Mutating a nanobody against an SMc04008-like domain

The target is an SMc04008-like domain-containing protein from Alphaproteobacteria: MTPEIDDKTAAAAFRRLIKHLQHRTDAQNVDLMGLAGFCRNCLGDWVSEASSGTLDREAARHAVYGMPYAEFKARYQQPATAEQLARMDASVAKNRHREELLDEALDESFPASDPPSMTEPGSKD

The starting nanobody, numbered sequentially along its chain, is: EVQLVESGGGLVRAGGSLRLSCAASLRTSGILLGGMGWFRQDPGKEREFVAAISWFTGFKSYPDSVKGRFTISKDNARNAVYLQMNNLKPEDTAVYYCAVDGDFDSYDEDFDYWGQGTQVTVSS

The predicted pose of the binder on its target:
Amino acid sequence: MTPEIDDKTAAAAFRRLIKHLQHRTDAQNVDLMGLAGFCRNCLGDWVSEASSGTLDREAARHAVYGMPYAEFKARYQQPATAEQLARMDASVAKNRHREELLDEALDESFPASDPPSMTEPGSKD
Amino acid sequence: EVQLVESGGGLVRAGGSLRLSCAASLRTSGILLGGMGWFRQDPGKEREFVAAISWFTGFKSYPDSVKGRFTISKDNARNAVYLQMNNLKPEDTAVYYCAVDGDFDSYDEDFDYWGQGTQVTVSS
């Protein structure tokens, strides 16, 4: 059984994570995406979602970057290379493949009982 | 380089509905976009945020002025977004612009690429 991390500990660890990413201005979002399938903008989206929208997209990004996102892009973001983009595409494809397999398993569990759905595929949050 | 084509604008009476479409034509980059959104502008006013969808997470954002009336959606295969606008009001009259956040291109703006705009007019 994996030990549970309580909310206070998780919050402190998350604040440490974003400070680390704020320091690592050399780490491009395209490389984070290529490695792990998420980047600083994904963290911003997750922060905004967890706040139930009280932090909008820009405010959540500002919190993750430690500055307005446009400023971070202007100061630190570099143009992506074809190799970086290819790695990112492959990584993102792994995200969608796992989501498709989960959706198929759920469909097999609920035969012939489909409510109308307005939810986009892959939206799990 | 990204080119954006909006469509679906027009004239509609108050209370009516319109659906805007925006397709991104990507010549060198695939679906590497951080997100797509819609903005609107009346002449002489500041550009106003209307809706955005984060491409990889699917997270949707709206200001209070349209929340519950407008819905953004995406089509990954076509690199396209749609804006369903319901219960339209005269104050929704504006030129609507599609925009793309090219997270991985080196630019100074939150949204790096913009369409030409499509006019939406809501008559009372």
């Amino acid at each position: 059984m994996t030990p549970e991390i309580d909310d206070k500990t998780a919050a402190a660890a998350f604040r440490r994570l974003i400070k680390h990413l704020q320091h690592r201005t050399d780490a491009q979002n395209v490389d984070l995406m290529g490695l792990a399938g998420f980047c600083r903008n994904c963290l911003g989206d997750w922060v905004s979602e967890a706040s139930s929208g009280t932090l909008d997209r820009e405010a959540a990004r500002h919190a993750v970057y430690g500055m307005p996102y446009a400023e971070f892009k202007a100061r630190y973001q570099q143009p992506a290379t074809a190799e970086q983009l290819a790695r990112m595409d492959a990584s993102v494809a792994k995200n969608r493949h796992r989501e498709e397999l989960l959706d198929e398993a759920l469909d097999e569990s609920f035969p012939a009982s489909d409510p109308p759905s307005m939810t986009e595929p892959g939206s799990k949050d | 380089e990204v080119q954006l084509v909006e469509s679906g604008g027009g004239l509609v009476r108050a209370g009516g509905s319109l659906r805007l479409s925006c397709a991104a034509s990507l010549r060198t980059s695939g679906i590497l976009l951080g997100g797509m959104g819609w903005f609107r502008q009346d002449p002489g006013k500041e550009r106003e945020f209307v809706a955005a969808i984060s491409w990889f997470t699917g997270f949707k954002s709206y200001p209070d002025s349209v929340k519950g009336r407008f819905t953004i959606s995406k089509d990954n295969a076509r690199n396209a977004v749609y804006l369903q606008m319901n219960n339209l009001k005269p104050e929704d009259t504006a030129v609507y612009y599609c925009a793309v956040d090219g997270d991985f291109d080196s630019y100074d703006e939150d949204f790096d690429y913009w369409g030409q705009g499509t006019q939406v007019t809501v008559s009372s």

All structures and outcomes here are computed rather than measured, so real binding may differ.

1. Q: The binder's G30, in CDR1, has no steady contact with the target. What does G30S do? A: Predicted binding is essentially unchanged, and the starting design remains the parent sequence. The pose shifts, with S30 resting against target L85 and binder Y107 against target A74, but these contacts seem to add little.

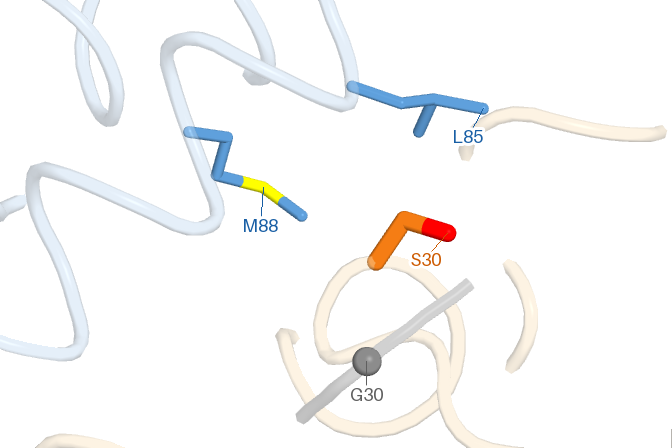
G30S near target L85 and M88, with the old binder laid onto the new pose, the old residue in gray, the new one in orange and target residues in blue. Throughout, dashed lines are the polar contacts of just the one model drawn; only those that persist from model to model count as bonds in the text.

2. Q: In CDR3, D101 forms salt bridges with target R57 and R61. How does the longer acid of D101E compare? A: It ranks about level with the parent sequence and is not kept. The pose moves and E101 pairs with the same arginines, so either acid appears able to reach them here.

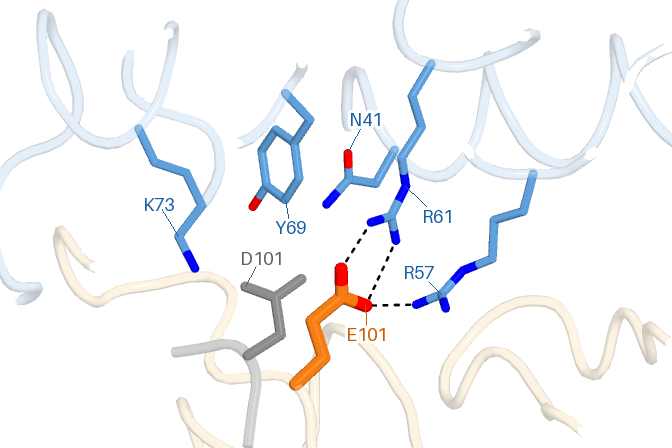
D101E with target N41, R57, R61, Y69 and K73.

3. Q: What if D101S puts a small, neutral side chain in place of the acid that pairs with target R57 and R61? A: The variant scores below the parent sequence and is dropped. It has no reliable predicted pose. Serine can hydrogen bond but cannot balance the arginines' charge, which may be what this spot requires.

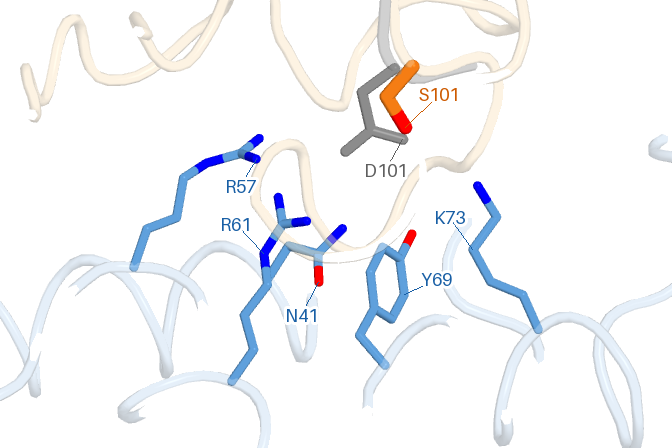
D101S laid onto the parent's pose, with target N41, R57, R61, Y69 and K73.

4. Q: D101F offers the same target arginines an aromatic ring instead of aspartate. How does it fare? A: It is a poorer predicted binder, so D101 stays. Again the complex cannot be placed with confidence. Since small and bulky neutral residues both fall behind while glutamate holds level, negative charge is probably what matters.

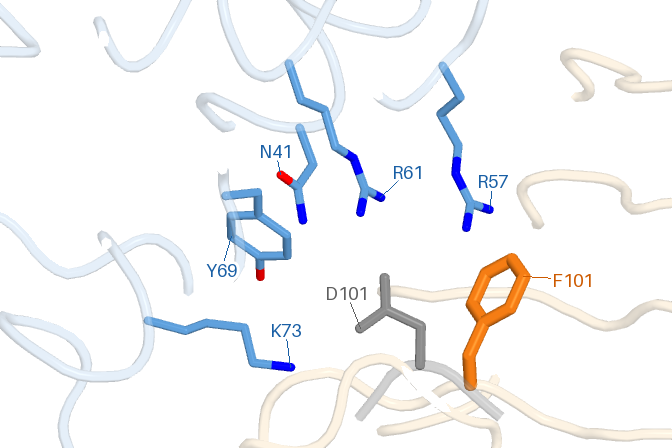
D101F with target N41, R57, R61, Y69 and K73.

5. Q: L32, in CDR1, makes no lasting contact with the target. What follows from L32R? A: Predicted binding is improved, and this becomes the parent sequence. R32 lies along target L85, M88 and D89 and forms a salt bridge with D89. Arginine probably suits this helix because its long stem covers hydrophobic residues while its tip reaches the acid. The pose shifts, bringing binder S54 and F59 into contact with target R57. Meanwhile, binder D101 loses its salt bridge to target R61, and binder D103 its hydrogen bonds to target N41 and Y69.

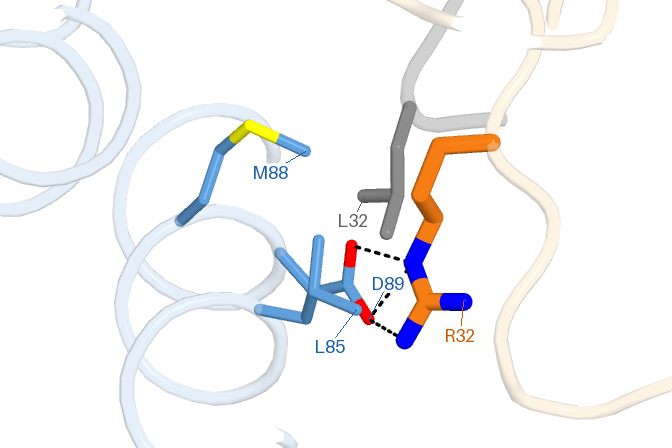
L32R with target L85, M88 and D89.

6. Q: S106, in CDR3, only grazes target N41, R61, Y69 and K73. What is the effect of S106P? A: The calculation disfavors it, and it is set aside. No dependable pose emerges. With so little direct contact to lose, the cause may be that proline restricts the loop's backbone and removes an amide hydrogen.

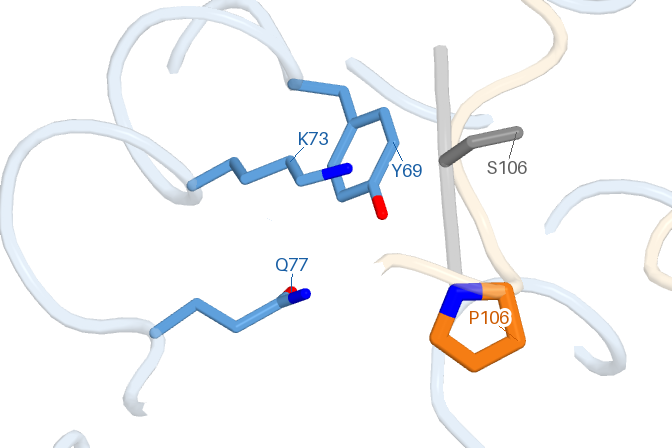
S106P laid onto the parent's pose, with target Y69, K73 and Q77.

7. Q: With R32 in place, binder D101 no longer holds a steady target contact. What does D101E do in this setting? A: It ranks higher and is carried forward, making the parent sequence L32R/D101E. E101 forms salt bridges with target R57 and R61, presumably because its extra methylene spans a gap that aspartate no longer can. As the pose adjusts, binder D103 hydrogen bonds to target N41 and Q77, binder F56 meets target M88, and binder F59 leaves target R57. A mutation that is neutral in one background can thus matter in another.

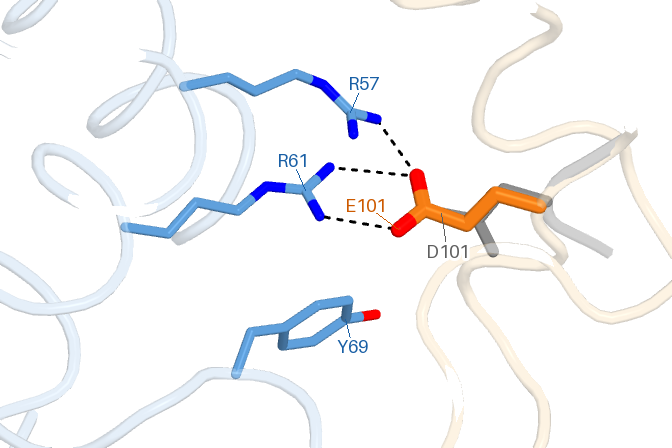
D101E with target R57, R61 and Y69, the old binder laid onto the new pose.

8. Q: F104, in CDR3, nestles against target N29, V30, M33 and M88 and shares a backbone hydrogen bond with A80. How does F104Y compare? A: Predicted binding is reduced, so phenylalanine stays. Y104 touches the same side chains, but the pose shifts, the bond to target A80 is absent, and binder D103 loses its backbone bond to target Q77. The added hydroxyl may fit poorly in this largely hydrophobic site and displace the loop.

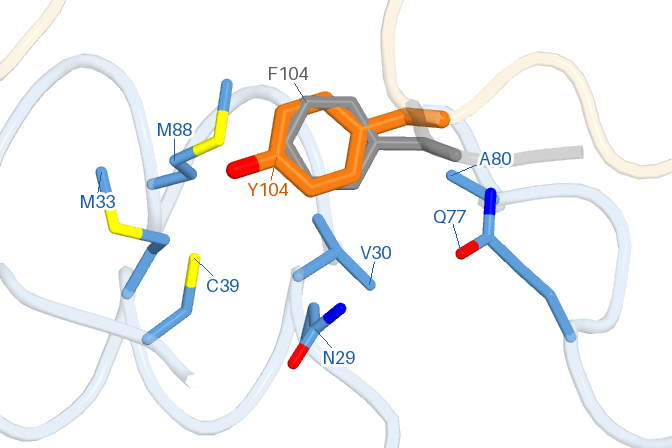
F104Y with target N29, V30, M33, C39, Q77, A80 and M88.

9. Q: Y107, in CDR3, has a backbone hydrogen bond to target K73. What happens when Y107G removes its side chain? A: The variant scores far above the parent sequence and replaces it. G107 makes a backbone-to-backbone hydrogen bond with target A74. Binder A52 also settles against target R57, and binder D110 bonds to the backbone of target A70. Glycine's small size and flexibility probably let the loop lie closer to this helix.

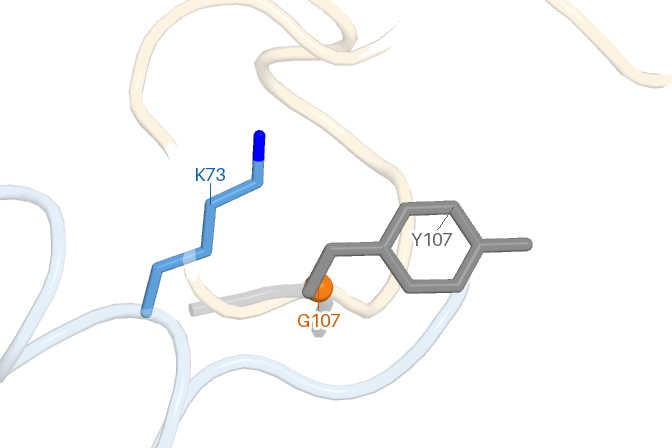
Y107G beside target K73.

10. Q: D105, in CDR3, uses its backbone to hydrogen bond with target Q77. What comes of D105G? A: It ranks lower and is not kept. G105 retains that bond and binder F104 gains contact with target L85, but the backbone bonds from binder G102 to target K73 and from binder D103 to target Y69 disappear. In this background, added flexibility may unsettle the neighboring residues.

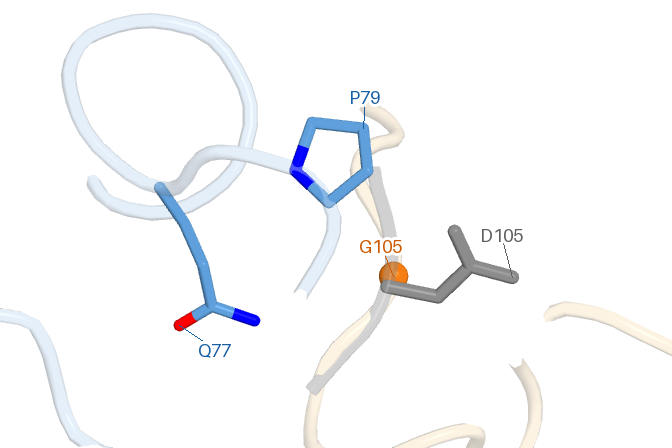
D105G with target Q77 and P79.

11. Q: D110, in CDR3, bonds to the backbone of target A70 and sits near the like-charged target E58. What does D110V change? A: It gives a better predicted binder, which becomes the parent sequence. V110 packs against target Y69 and A70, although binder D103 loses its backbone bond to Y69. Relief from charge repulsion and the new hydrophobic contact could both contribute, and this mutation cannot separate them.

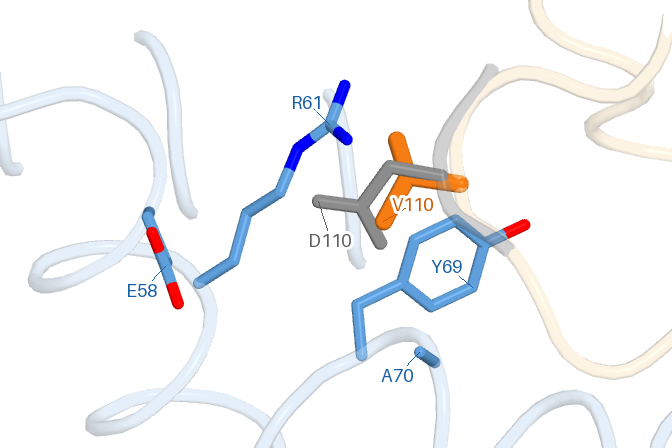
D110V with target E58, R61, Y69 and A70.

12. Q: Binder G107 is bonded to target A74, backbone to backbone. How does G107E fare? A: It scores below the parent sequence, so glycine remains. E107 only brushes target K73 and A74, and the backbone bond is gone. New contacts from binder D103, D105 and D108, to target Y69, K73 and A74 respectively, do not make up the difference. A side chain here probably obstructs the loop's close approach.

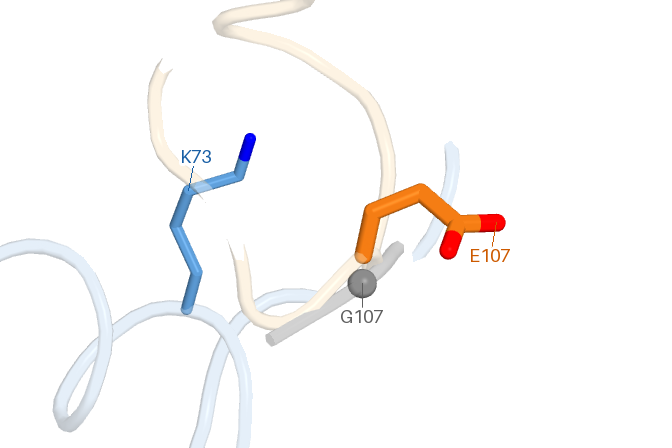
G107E beside target K73.

13. Q: What does D105E do to the binder residue whose backbone bonds to target Q77? A: The calculation has no clear preference, and D105 stays. E105 makes the same bond, which, coming from the backbone, plausibly depends little on side-chain length.

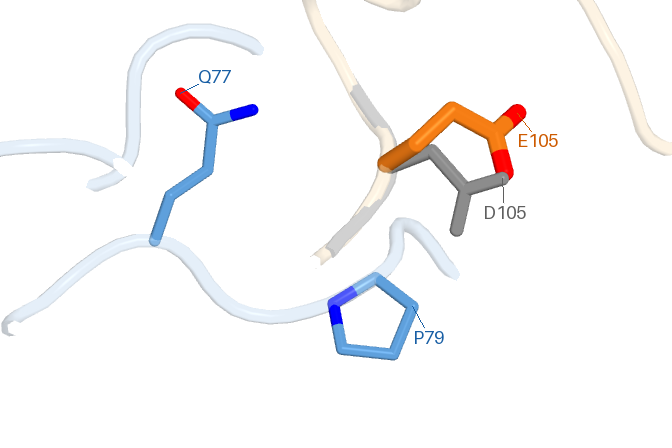
D105E with target Q77 and P79.

14. Q: D112, in CDR3, forms a salt bridge with target K73. What is the result of D112L? A: Predicted binding is sharply reduced, and the mutation is discarded. The variant has no trustworthy pose. Leucine is similar in size but cannot pair with lysine, suggesting that this salt bridge is an important anchor.

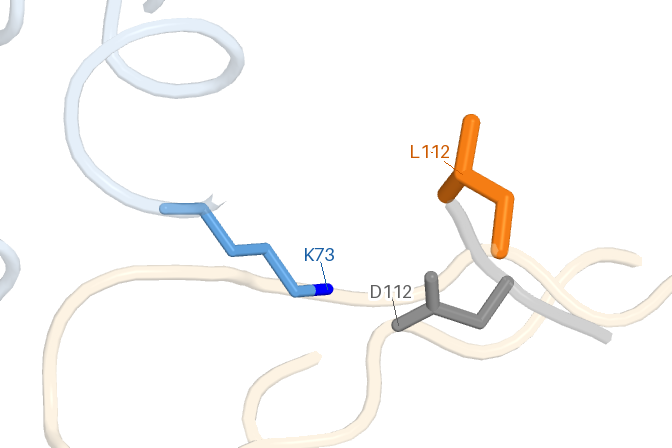
D112L laid onto the parent's pose, beside target K73.

15. Q: Binder D105 still bonds to target Q77 through its backbone. How does D105G fare now that V110 is present? A: This time it ranks about the same as the parent sequence, which is retained. G105 keeps the bond, and binder D103 regains a backbone bond to target Y69. The loss at binder G102 seen in round 10 does not recur, so the cost of glycine seems to depend on the rest of the loop.

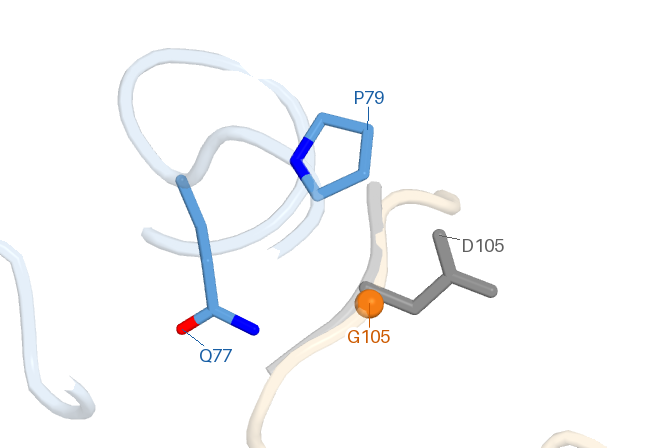
D105G in the V110 background, with target Q77 and P79.

16. Q: Binder S106 now rests against target P79. What does the longer polar side chain of S106Q do? A: Predicted binding is about unchanged, and serine stays. Q106 also rests on P79 and finds no new partner. The position appears to have room for a larger residue, so proline's earlier result more likely reflects its backbone constraint.

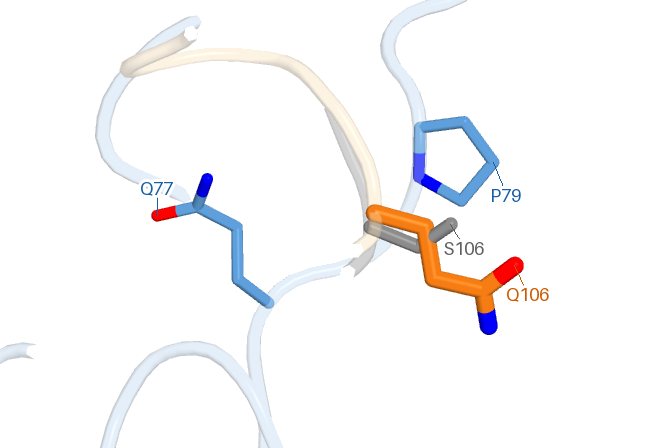
S106Q with target Q77 and P79.

17. Q: F59, in CDR2, lies across target D45, S48 and E49. How does F59Y compare? A: It scores level with the parent sequence and is not adopted. Y59 keeps that packing and adds a hydrogen bond to target S48. This polar surface accepts a hydroxyl, but the bond may merely replace one to water.

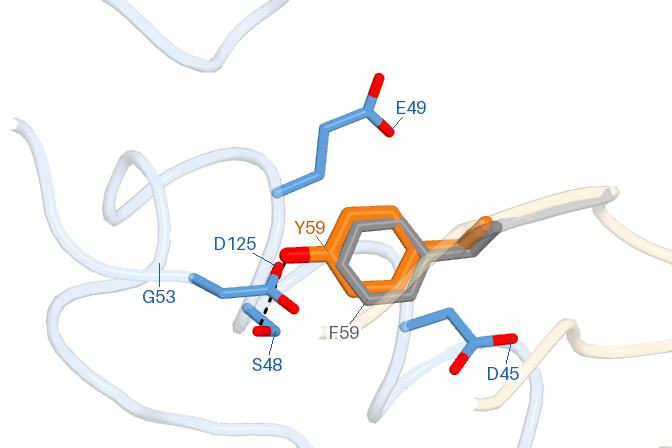
F59Y with target D45, S48, E49, G53 and D125.

18. Q: What if G107L puts a hydrophobic side chain on the binder residue whose backbone bonds to target A74? A: The calculation disfavors it, and G107 stays. L107 makes only glancing contact with target K73, and the bond to A74 is lost, though binder D103 gains a hydrogen bond to target Y69. Tyrosine, glutamate and leucine all trail glycine, pointing to limited space or a backbone shape that glycine adopts more easily.

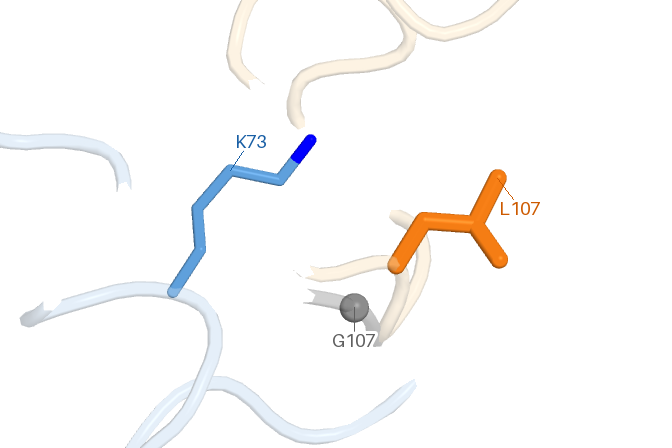
G107L beside target K73.

The best design overall is L32R/D101E/Y107G/D110V, which ranks far above the start and has a confidently predicted interface. Its sequence is: EVQLVESGGGLVRAGGSLRLSCAASLRTSGIRLGGMGWFRQDPGKEREFVAAISWFTGFKSYPDSVKGRFTISKDNARNAVYLQMNNLKPEDTAVYYCAVEGDFDSGDEVFDYWGQGTQVTVSS

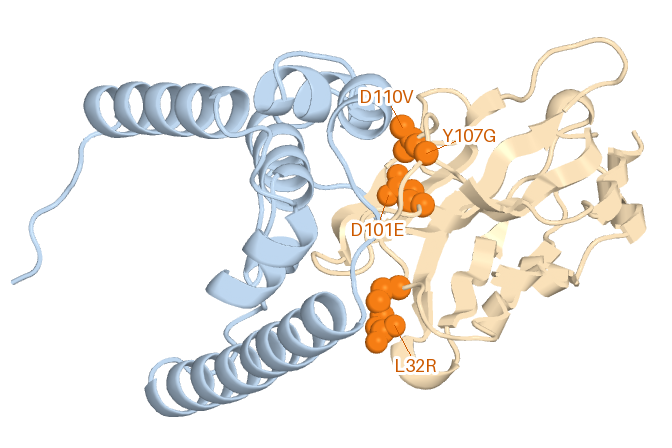
The whole final complex, with the target in pale blue, the binder in pale orange and the side chains that differ from the start as orange spheres.

Q: What does this target want from a binder? A: The predictions favor well-placed complementary charges: arginine at binder position 32 for target D89, glutamate at 101 for target R57 and R61, and aspartate at 112 for target K73. They also favor phenylalanine at 104 against target N29, V30, M33 and M88, and valine at 110 against target Y69 and A70. Glycine is preferred at 107, where it joins the CDR3 backbone's hydrogen bonds along the target stretch from K73 to A80.

In CDR2, binder S54 and T57 hydrogen bond to target D45, and F56 covers target M33, M88 and V92, though none of the three is varied here. Binder position 59 accepts phenylalanine or tyrosine, and 105 and 106 allow some substitution.

The predictions argue against neutral residues at binder positions 101 and 112, a hydroxyl on the ring at 104, proline at 106, bulk at 107, and aspartate at 110 near target E58.